# Side-chain swaps in a nanobody against a Bifidobacterium endonuclease

The target, an endonuclease from Bifidobacterium (possibly a single domain of it): MLDRNWRSRYGELDVVALSPERTVLFVEVKTRRGIRYGVPQEAVTARKQANLRRAGVQWLLAAEHRLSHNGIRFDVISIVVPAGGKPVVRHIREAF

The starting nanobody, numbered sequentially along its chain as the target is: EVQLVESGGGLVQAGGSLRLSCVASGIISGLDYMAWYRQPPGNERDWVATIYGRKTNYADSVKGRFTVSRDNAKNTLYLQMNSLEPEDTATYYCWDFMKNIWGQGTLVTVSS

A model of the two together, with the target as the first chain:
């Protein structure tokens, strides 16, 4: 993991990581609790997606972030915790 | 519909220079969040430079030798490559962060 909760003027990057394949991952983590199974978790809005992309560029522009990598990717980790149940985790690769 | 088209690649001797261009087609006013990547033959793609506004960042391997710039009037991103080395041989791609689109690439070959 390269960073977490990294703040920019455009918002916060929840997780920044480097994959084994050398892709820089910007991961949005969404958690909802107490919902019944089958209720869709809200998608990342188009405005939020654009702001997260701008934040990712700011991260890449920081002088200390000159690492070798083959590209970038935006992922979503969705965590749904039903009342009285086990968490359901989905990793949505290249979400946006 | 937006496409990115790289040009300016070719064969150059070590120590030489080339300027690559990346032209955005379609109706866009900005190349605000752009990057250059390169893929050496038989190897994986690697980051070269990022530009946003007046801010730039460069990979250590090219810093001081390569300069990214843009001409908004021409919808064009440039990569000026100086003091070229054989290790700079690669297909060079421009990438638009906001639209998540890649160009087709332009081949640069640096001979010893």
């Amino acid at each position: 993991m390269l960073d977490r909760n990294w703040r920019s003027r455009y918002g916060e990057l929840d997780v920044v990581a480097l994959s084994p394949e050398r892709t820089v991952l910007f991961v949005e983590v969404k958690t909802r609790r107490g919902i019944r199974y089958g209720v869709p978790q809200e998608a990342v809005t188009a405005r939020k997606q654009a702001n997260l992309r701008r934040a990712g560029v700011q991260w890449l522009l920081a002088a200390e972030h000159r690492l070798s990598h083959n590209g970038i990717r935006f992922d979503v980790i969705s965590i749904v915790v039903p009342a009285g149940g086990k968490p359901v985790v989905r990793h949505i690769r290249e979400a946006f | 519909e937006v496409q990115l088209v790289e040009s300016g690649g070719g064969l150059v001797q070590a120590g030489g220079s080339l300027r690559l261009s990346c032209v955005a087609s379609g109706i866009i006013s900005g190349l605000d969040y752009m990057a250059w990547y390169r893929q050496p033959p038989g190897n994986e793609r690697d980051w070269v430079a990022t530009i946003y506004g007046r801010k730039t960042n460069y990979a250590d391997s090219v810093k001081g030798r390569f300069t990214v710039s843009r001409d908004n009037a021409k919808n064009t991103l440039y990569l000026q490559m100086n003091s070229l080395e054989p290790e700079d041989t690669a297909t060079y791609y421009c990438w638009d962060f906001m639209k998540n689109i890649w160009g087709q690439g332009t081949l640069v070959t640096v001979s010893s």

No binding measurements enter this account; every structure and every effect is a prediction.

## Around the three CDR loops

The first variant combined I28T in the binder's CDR1 with K99D in CDR3, and the predicted interaction with the target was essentially unaffected. Neither position held a lasting contact, before or after. Elsewhere, binder Y52 came to rest against target Q58, and binder F97 against target R53 and G56, without any evident benefit. The starting design remained the template, meaning the best design so far and the one on which each new variant was built.

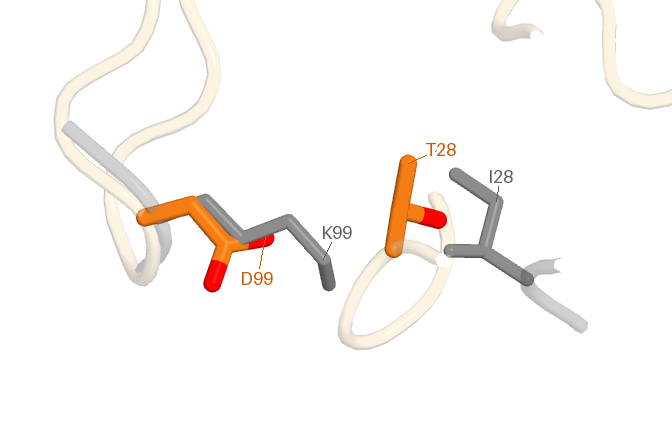
I28T and K99D, with the old binder laid onto the new pose and no target residue near enough to draw; in the close-ups, old side chains are gray, new ones orange and target residues blue. The close-ups each come from a single predicted structure, whose polar contacts are dashed; only those that persist from model to model count as bonds in the text.

Modelled affinity after the paired CDR3 swaps F97W and M98I stood below that of the template. F97 had lain against target V57 and L60, with a backbone hydrogen bond to R53. The larger tryptophan kept all of this and also reached target F26, G56 and I72. Its neighbour lost ground: M98 had stretched across target A50, R53 and R54, whereas isoleucine met only R53. Binder Y33 also lost touch with target V57, while Y52 gained contact with target Y10 and Q58. The shorter reach at 98 may have contributed, but this variant could not separate the two swaps.

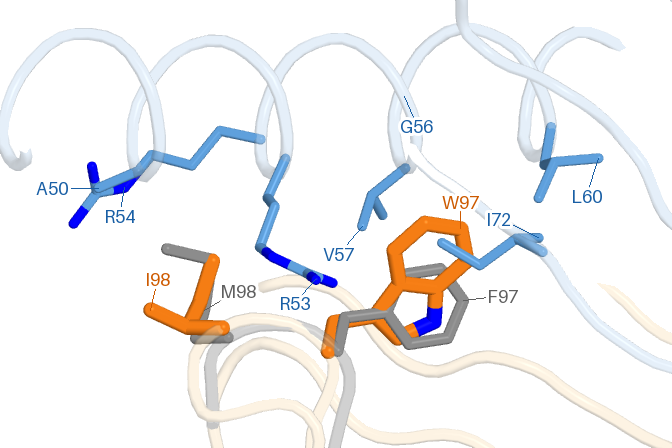
F97W and M98I, shown with target A50, R53, R54, G56, V57, L60 and I72.

After K55L in CDR2, the binder showed a predicted loss in affinity relative to the template. K55 had rested against target L61, but the leucine variant could not be placed reliably on the target, so its contacts were unknown. Lysine offers a long, flexible hydrocarbon stem with a charged tip that can stay in water, and a shorter, branched side chain may have been a poor substitute.

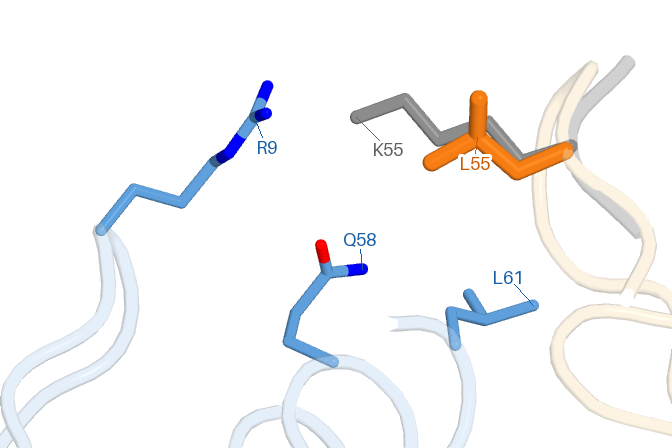
K55L, laid onto the earlier design's pose, with target R9, Q58 and L61.

With S29A and L31I together in CDR1, the computed interaction with the target was favoured. Neither the old nor the new residues engaged the target consistently, so contacts did not explain the gain. An effect on the loop's own shape was possible, and neither swap could be credited alone. Both were carried forward in the new template.

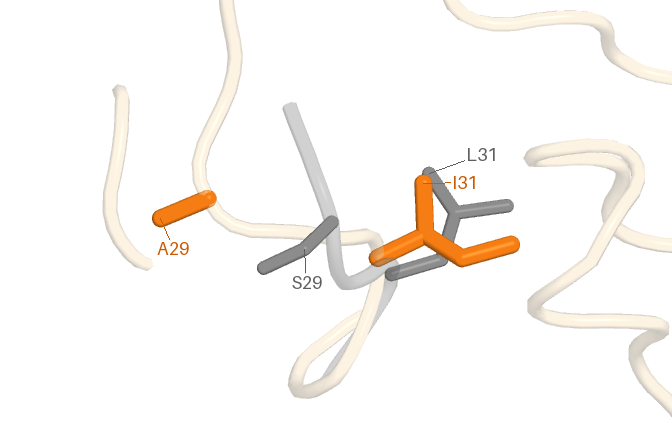
S29A and L31I, with the old binder laid onto the new pose and no target residue close enough to appear.

## CDR2 and the surface around target L61

Predicted affinity after N57H fell below that of the template. Binder N57 had hydrogen-bonded to the backbone of target L60 and A62, where a helix gives way to a loop, and also to target R66. Histidine kept the R66 bond and the contact with L61, and leaned on R66 as well, but the backbone bonds disappeared. Binder Y52 gained a hydrogen bond to target Q58, while binder W47 and F97 lost contact with target R66 and L60, respectively. A small amide probably matched the exposed backbone in a way that a ring could not.

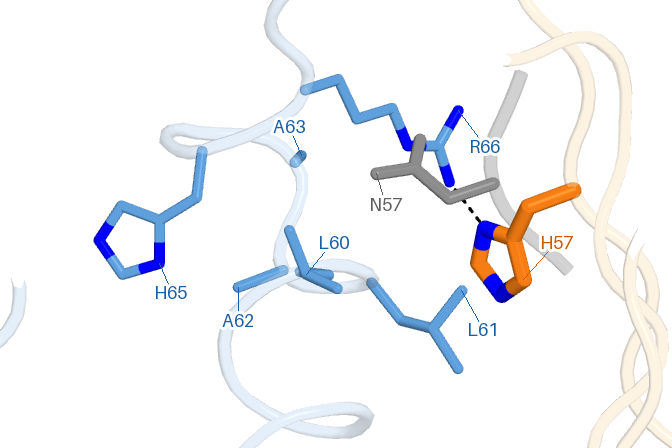
N57H among target L60, L61, A62, A63, H65 and R66.

After Y58L, the binder showed parity with the template in modelled affinity. This CDR2 residue hydrogen-bonded to target R66 through its own backbone, and leucine did the same. Every ordinary residue carries those backbone atoms, which may be why the side chain mattered so little. The template kept its tyrosine.

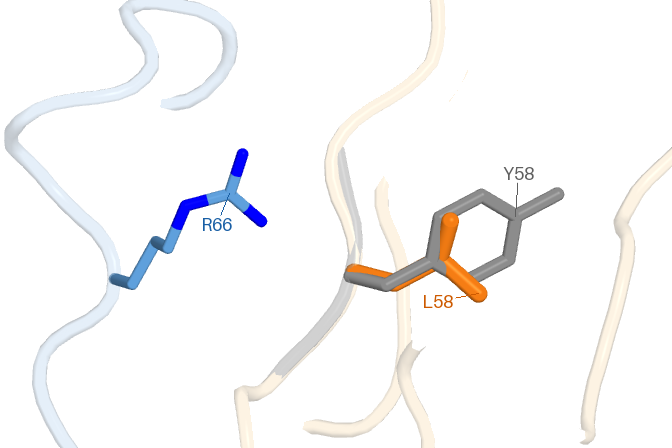
Y58L beside target R66.

Under the T50I variant, interaction with the target was predicted to be disfavoured. T50 in CDR2 had touched target L61, and isoleucine touched both L60 and L61. The added hydrophobic contact therefore did not account for the result. The site may have had little spare room, or the threonine hydroxyl may have served a purpose within the binder.

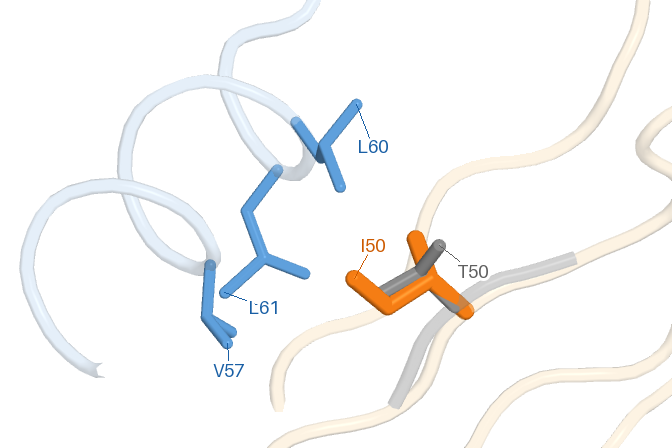
T50I facing target V57, L60 and L61.

Computed affinity after T56L, also in CDR2, was lower than the template's. Threonine had only grazed target L61, and leucine did no more. Binder Y52 picked up a contact with target Y10, but nothing in the contacts explained the decline.

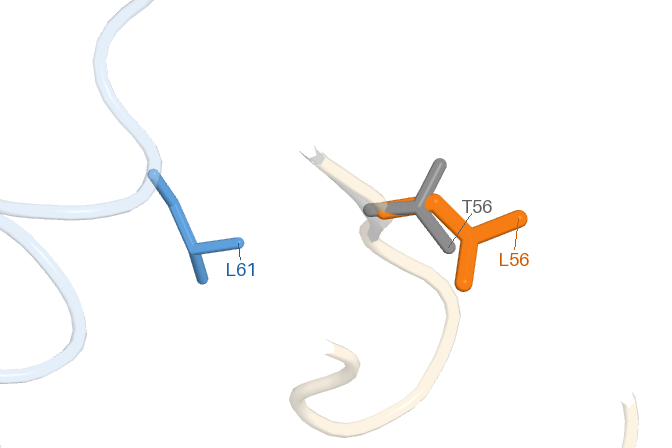
T56L near target L61.

After T56Y at the same position, the binder showed a predicted loss in affinity against the template. Even the long aromatic side chain merely brushed target L61, and again the contacts offered no explanation. Threonine suits extended backbone conformations, so both replacements may have unsettled CDR2 while adding nothing to the interface. T56 stayed.

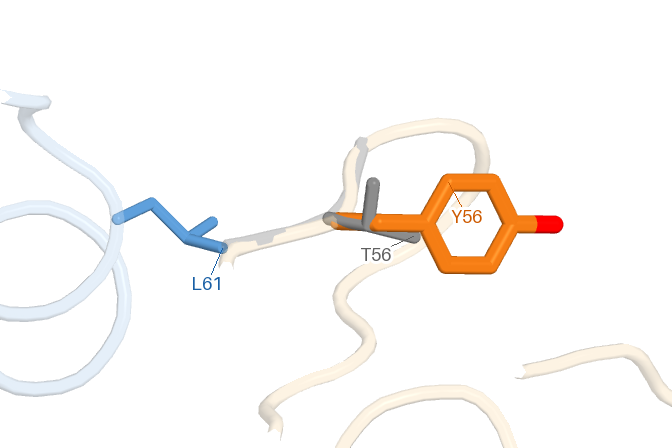
T56Y near target L61.

With Y52D in CDR2, the modelled interaction was favoured over that of the template. Tyrosine had hydrogen-bonded to target Y10 and lain against L61. Aspartate kept the L61 contact and took target Q58 as its hydrogen-bond partner instead. A short carboxylate is a good acceptor for a glutamine amide, and it may have fitted this spot more comfortably than a bulky ring. D52 became part of the template.

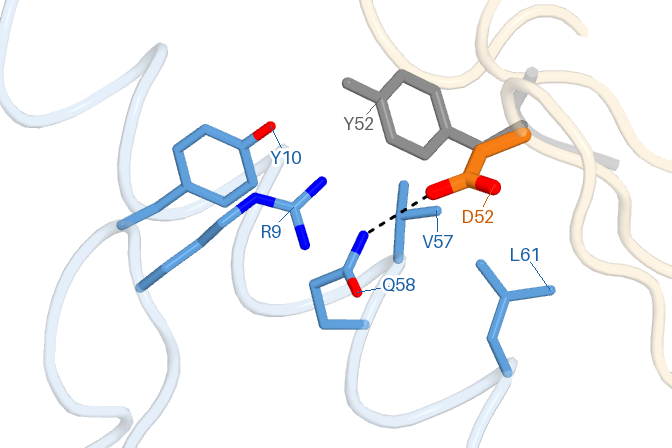
Y52D with target R9, Y10, V57, Q58 and L61.

## The face of the target helix

Predicted affinity after Y33R in CDR1 stood far below that of the template. In the template, Y33 lay across target R54 and V57 and hydrogen-bonded to target Y10, the former partner of Y52. The arginine variant yielded no dependable model of the complex. The swap removed a flat ring and introduced a positive charge where the target presented R54, and either might have been costly.

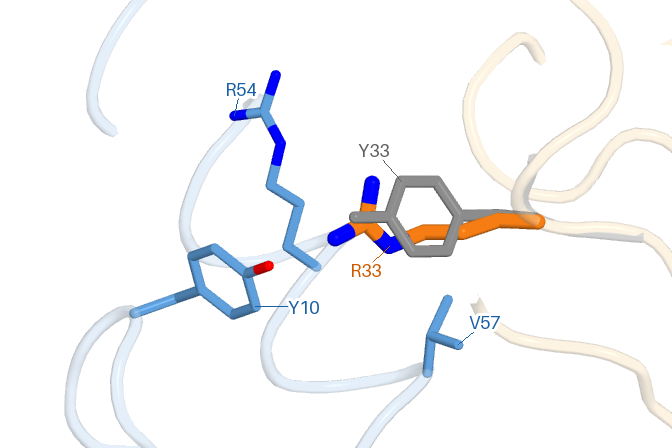
Y33R, laid onto the earlier design's pose, with target Y10, R54 and V57.

After Y33D, the binder showed a large loss in computed affinity relative to the template. A negative charge might seem a natural partner for target R54, yet this variant's placement was also too uncertain to give contacts. Since opposite charges fared alike, the likelier cause was the loss of tyrosine itself, whose ring could cover R54 and V57 while its hydroxyl reached Y10. Y33 was retained.

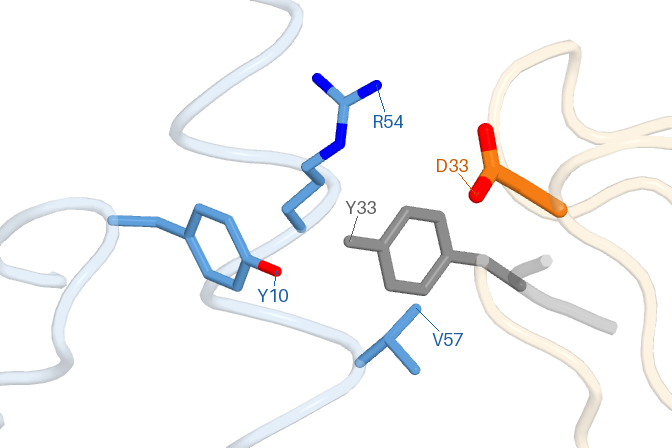
Y33D with target Y10, R54 and V57.

Under the CDR2 double variant T50V and N57Y, the predicted interaction was strongly disfavoured. Both new residues still touched target L61, but the hydrogen bonds from N57 to the backbone of target L60, A62 and H65 were gone, and the binder shifted on the target. Binder Y33 lost target Y10 and V57, and binder Y37 lost target N70. New framework contacts, from E44 to target R22 and S68 and from R45 to the H69 backbone, evidently did not compensate. The missing bonds echoed N57H, although the blame could not be assigned to either swap alone.

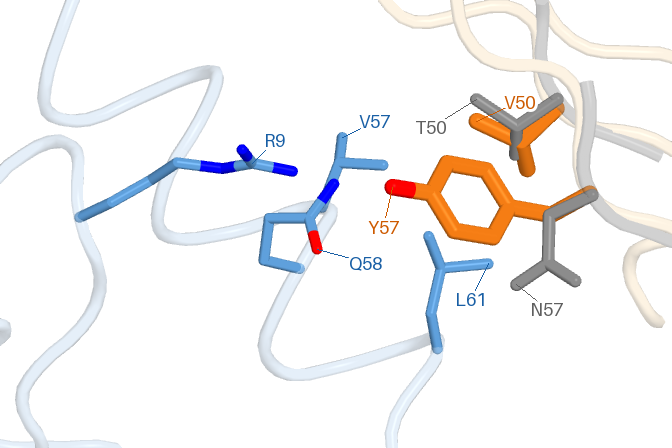
T50V and N57Y, with the old binder laid onto the new pose, beside target R9, V57, Q58 and L61.

Modelled affinity after M98V in CDR3 dropped far below the template's. Methionine had spanned target A50 and the arginines R53 and R54, whereas valine scarcely reached R53. Arginine stems offer a nonpolar surface along which a long, flexible side chain can lie. Together with the earlier variant containing M98I, this suggested that reach mattered here and that hydrophobicity alone was not enough.

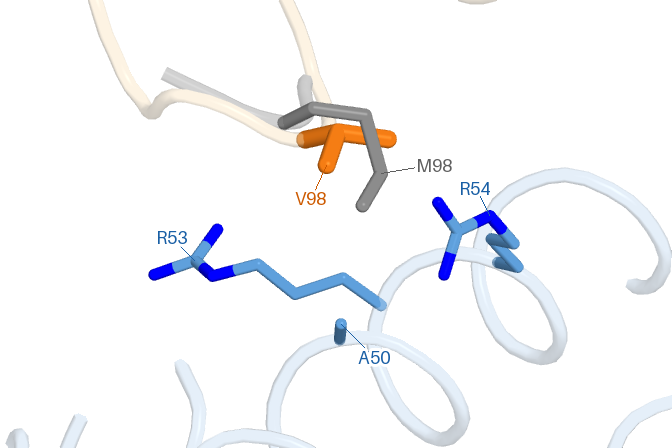
M98V against target A50, R53 and R54.

After D52E, the binder showed a large predicted loss in affinity compared with the template. Glutamate still hydrogen-bonded to target Q58 but no longer touched L61. Other links also broke: the hydrogen bonds from binder Y33 to target Y10 and from binder R45 to the backbone of target N70, and the salt bridge from binder D46 to target R22. The charge was unchanged, so the extra methylene group probably forced a poorer fit that spread across the interface. D52 was kept.

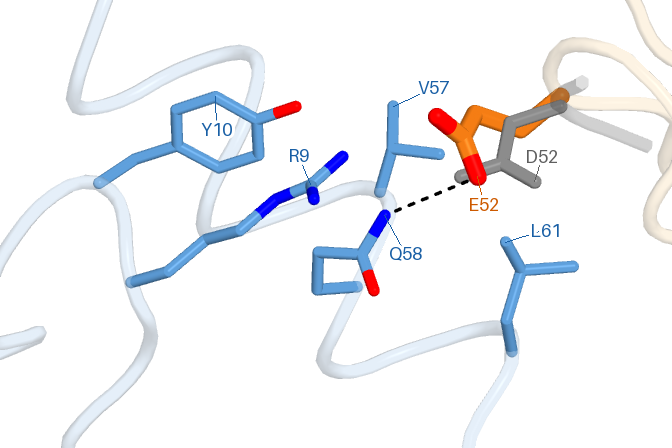
D52E with target R9, Y10, V57, Q58 and L61.

## The flanks of CDR2 and CDR3

When Y58L was tried on the template that now carried D52, the computed interaction was essentially unaffected. In this setting, tyrosine and leucine each made only glancing contact with target R66. The side chain again appeared to contribute little, and the template was unchanged.

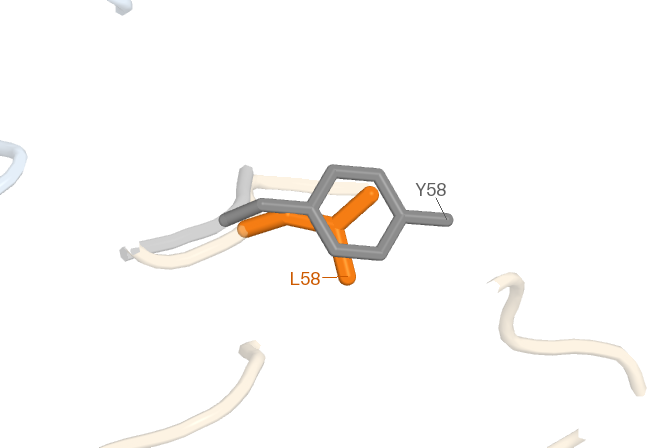
Y58L in the D52 background, with no target residue near enough to draw.

Predicted affinity after N100K in CDR3 stood above that of the template. Asparagine had rested against target R53, and lysine did too, while bringing its positive charge close to that of the arginine. Like charges normally repel, so the contacts did not explain the gain. Perhaps the lysine stem lay well against R53 while its tip stayed solvated. K100 was carried into the template.

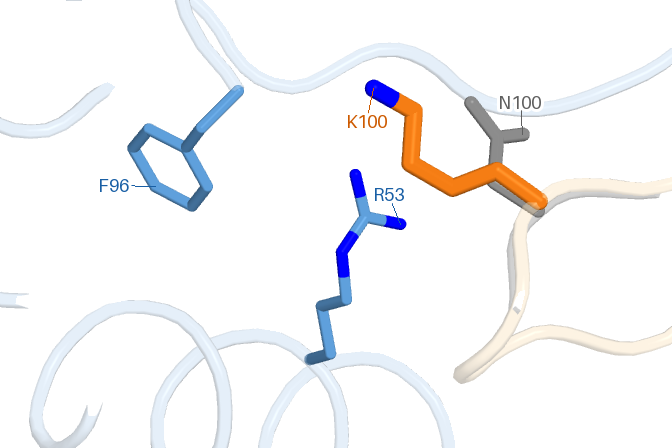
N100K with target R53 and F96.

After T50M in CDR2, the binder showed a loss in modelled affinity relative to the template. Methionine extended the contact from target L61 to V57 and L60, but binder N57 lost its hydrogen bonds to the backbone of target A62 and H65. As with isoleucine, a larger side chain touched more of the helix and fared worse, which suggested that bulk here hindered the seating of CDR2. T50 stayed.

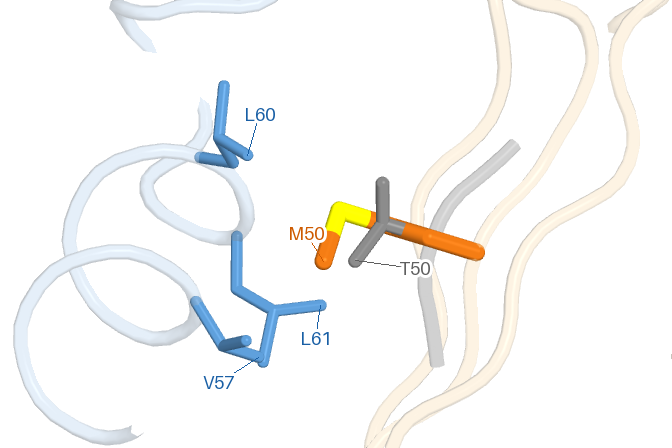
T50M facing target V57, L60 and L61.

## The assembled interface

The best design overall carried S29A, L31I, Y52D and N100K. It was predicted to bind far better than the starting nanobody, and its interface was modelled with confidence.

Its sequence: EVQLVESGGGLVQAGGSLRLSCVASGIIAGIDYMAWYRQPPGNERDWVATIDGRKTNYADSVKGRFTVSRDNAKNTLYLQMNSLEPEDTATYYCWDFMKKIWGQGTLVTVSS

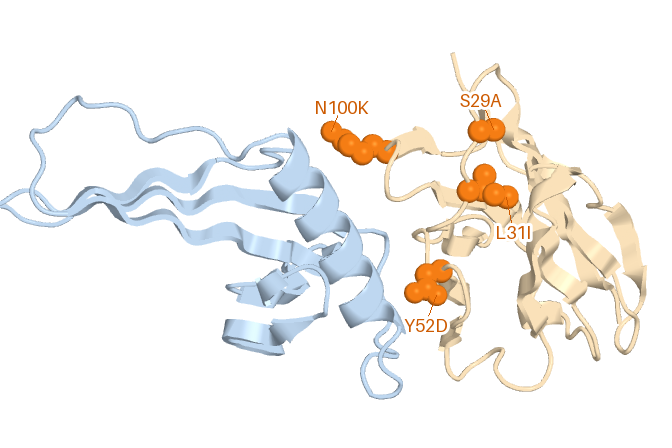
The whole final complex, with the target in pale blue, the binder in pale orange and the side chains that differ from the start as orange spheres.

## What this target wants from a binder

Along the target helix, the predictions favoured side chains with the right shape and reach. These were a tyrosine at binder position 33 to cover target R54 and V57 and bond to Y10, and a long, flexible methionine at 98 across target A50, R53 and R54. Binder F97 lay against target V57, L60 and I72, and lysine was preferred to asparagine at 100 despite the nearby R53. A29 and I31 were favoured as a pair, without direct contact.

Around target L61, the predictions favoured compact polar residues: threonine at binder position 50, aspartate at 52 to bond with target Q58, and asparagine at 57 to bond with the target backbone. K55 and T56 were best left alone, while 58 tolerated leucine.

The binder's framework supplied the rest of the modelled interface. Y37, R45, D46 and W47 held the target loop from S68 to G71, while E44 and D46 formed salt bridges with target R22, and D60 with target R66. These positions were never varied, so their preferences remained untested.

The predictions argued against a charged replacement at 33, a short branched residue at 98, a longer acid at 52, a ring at 57, and added bulk at 50 or 56. On this target, touching more residues did not by itself raise predicted affinity, and the favoured designs preserved the hydrogen bonds between CDR2 and the target backbone.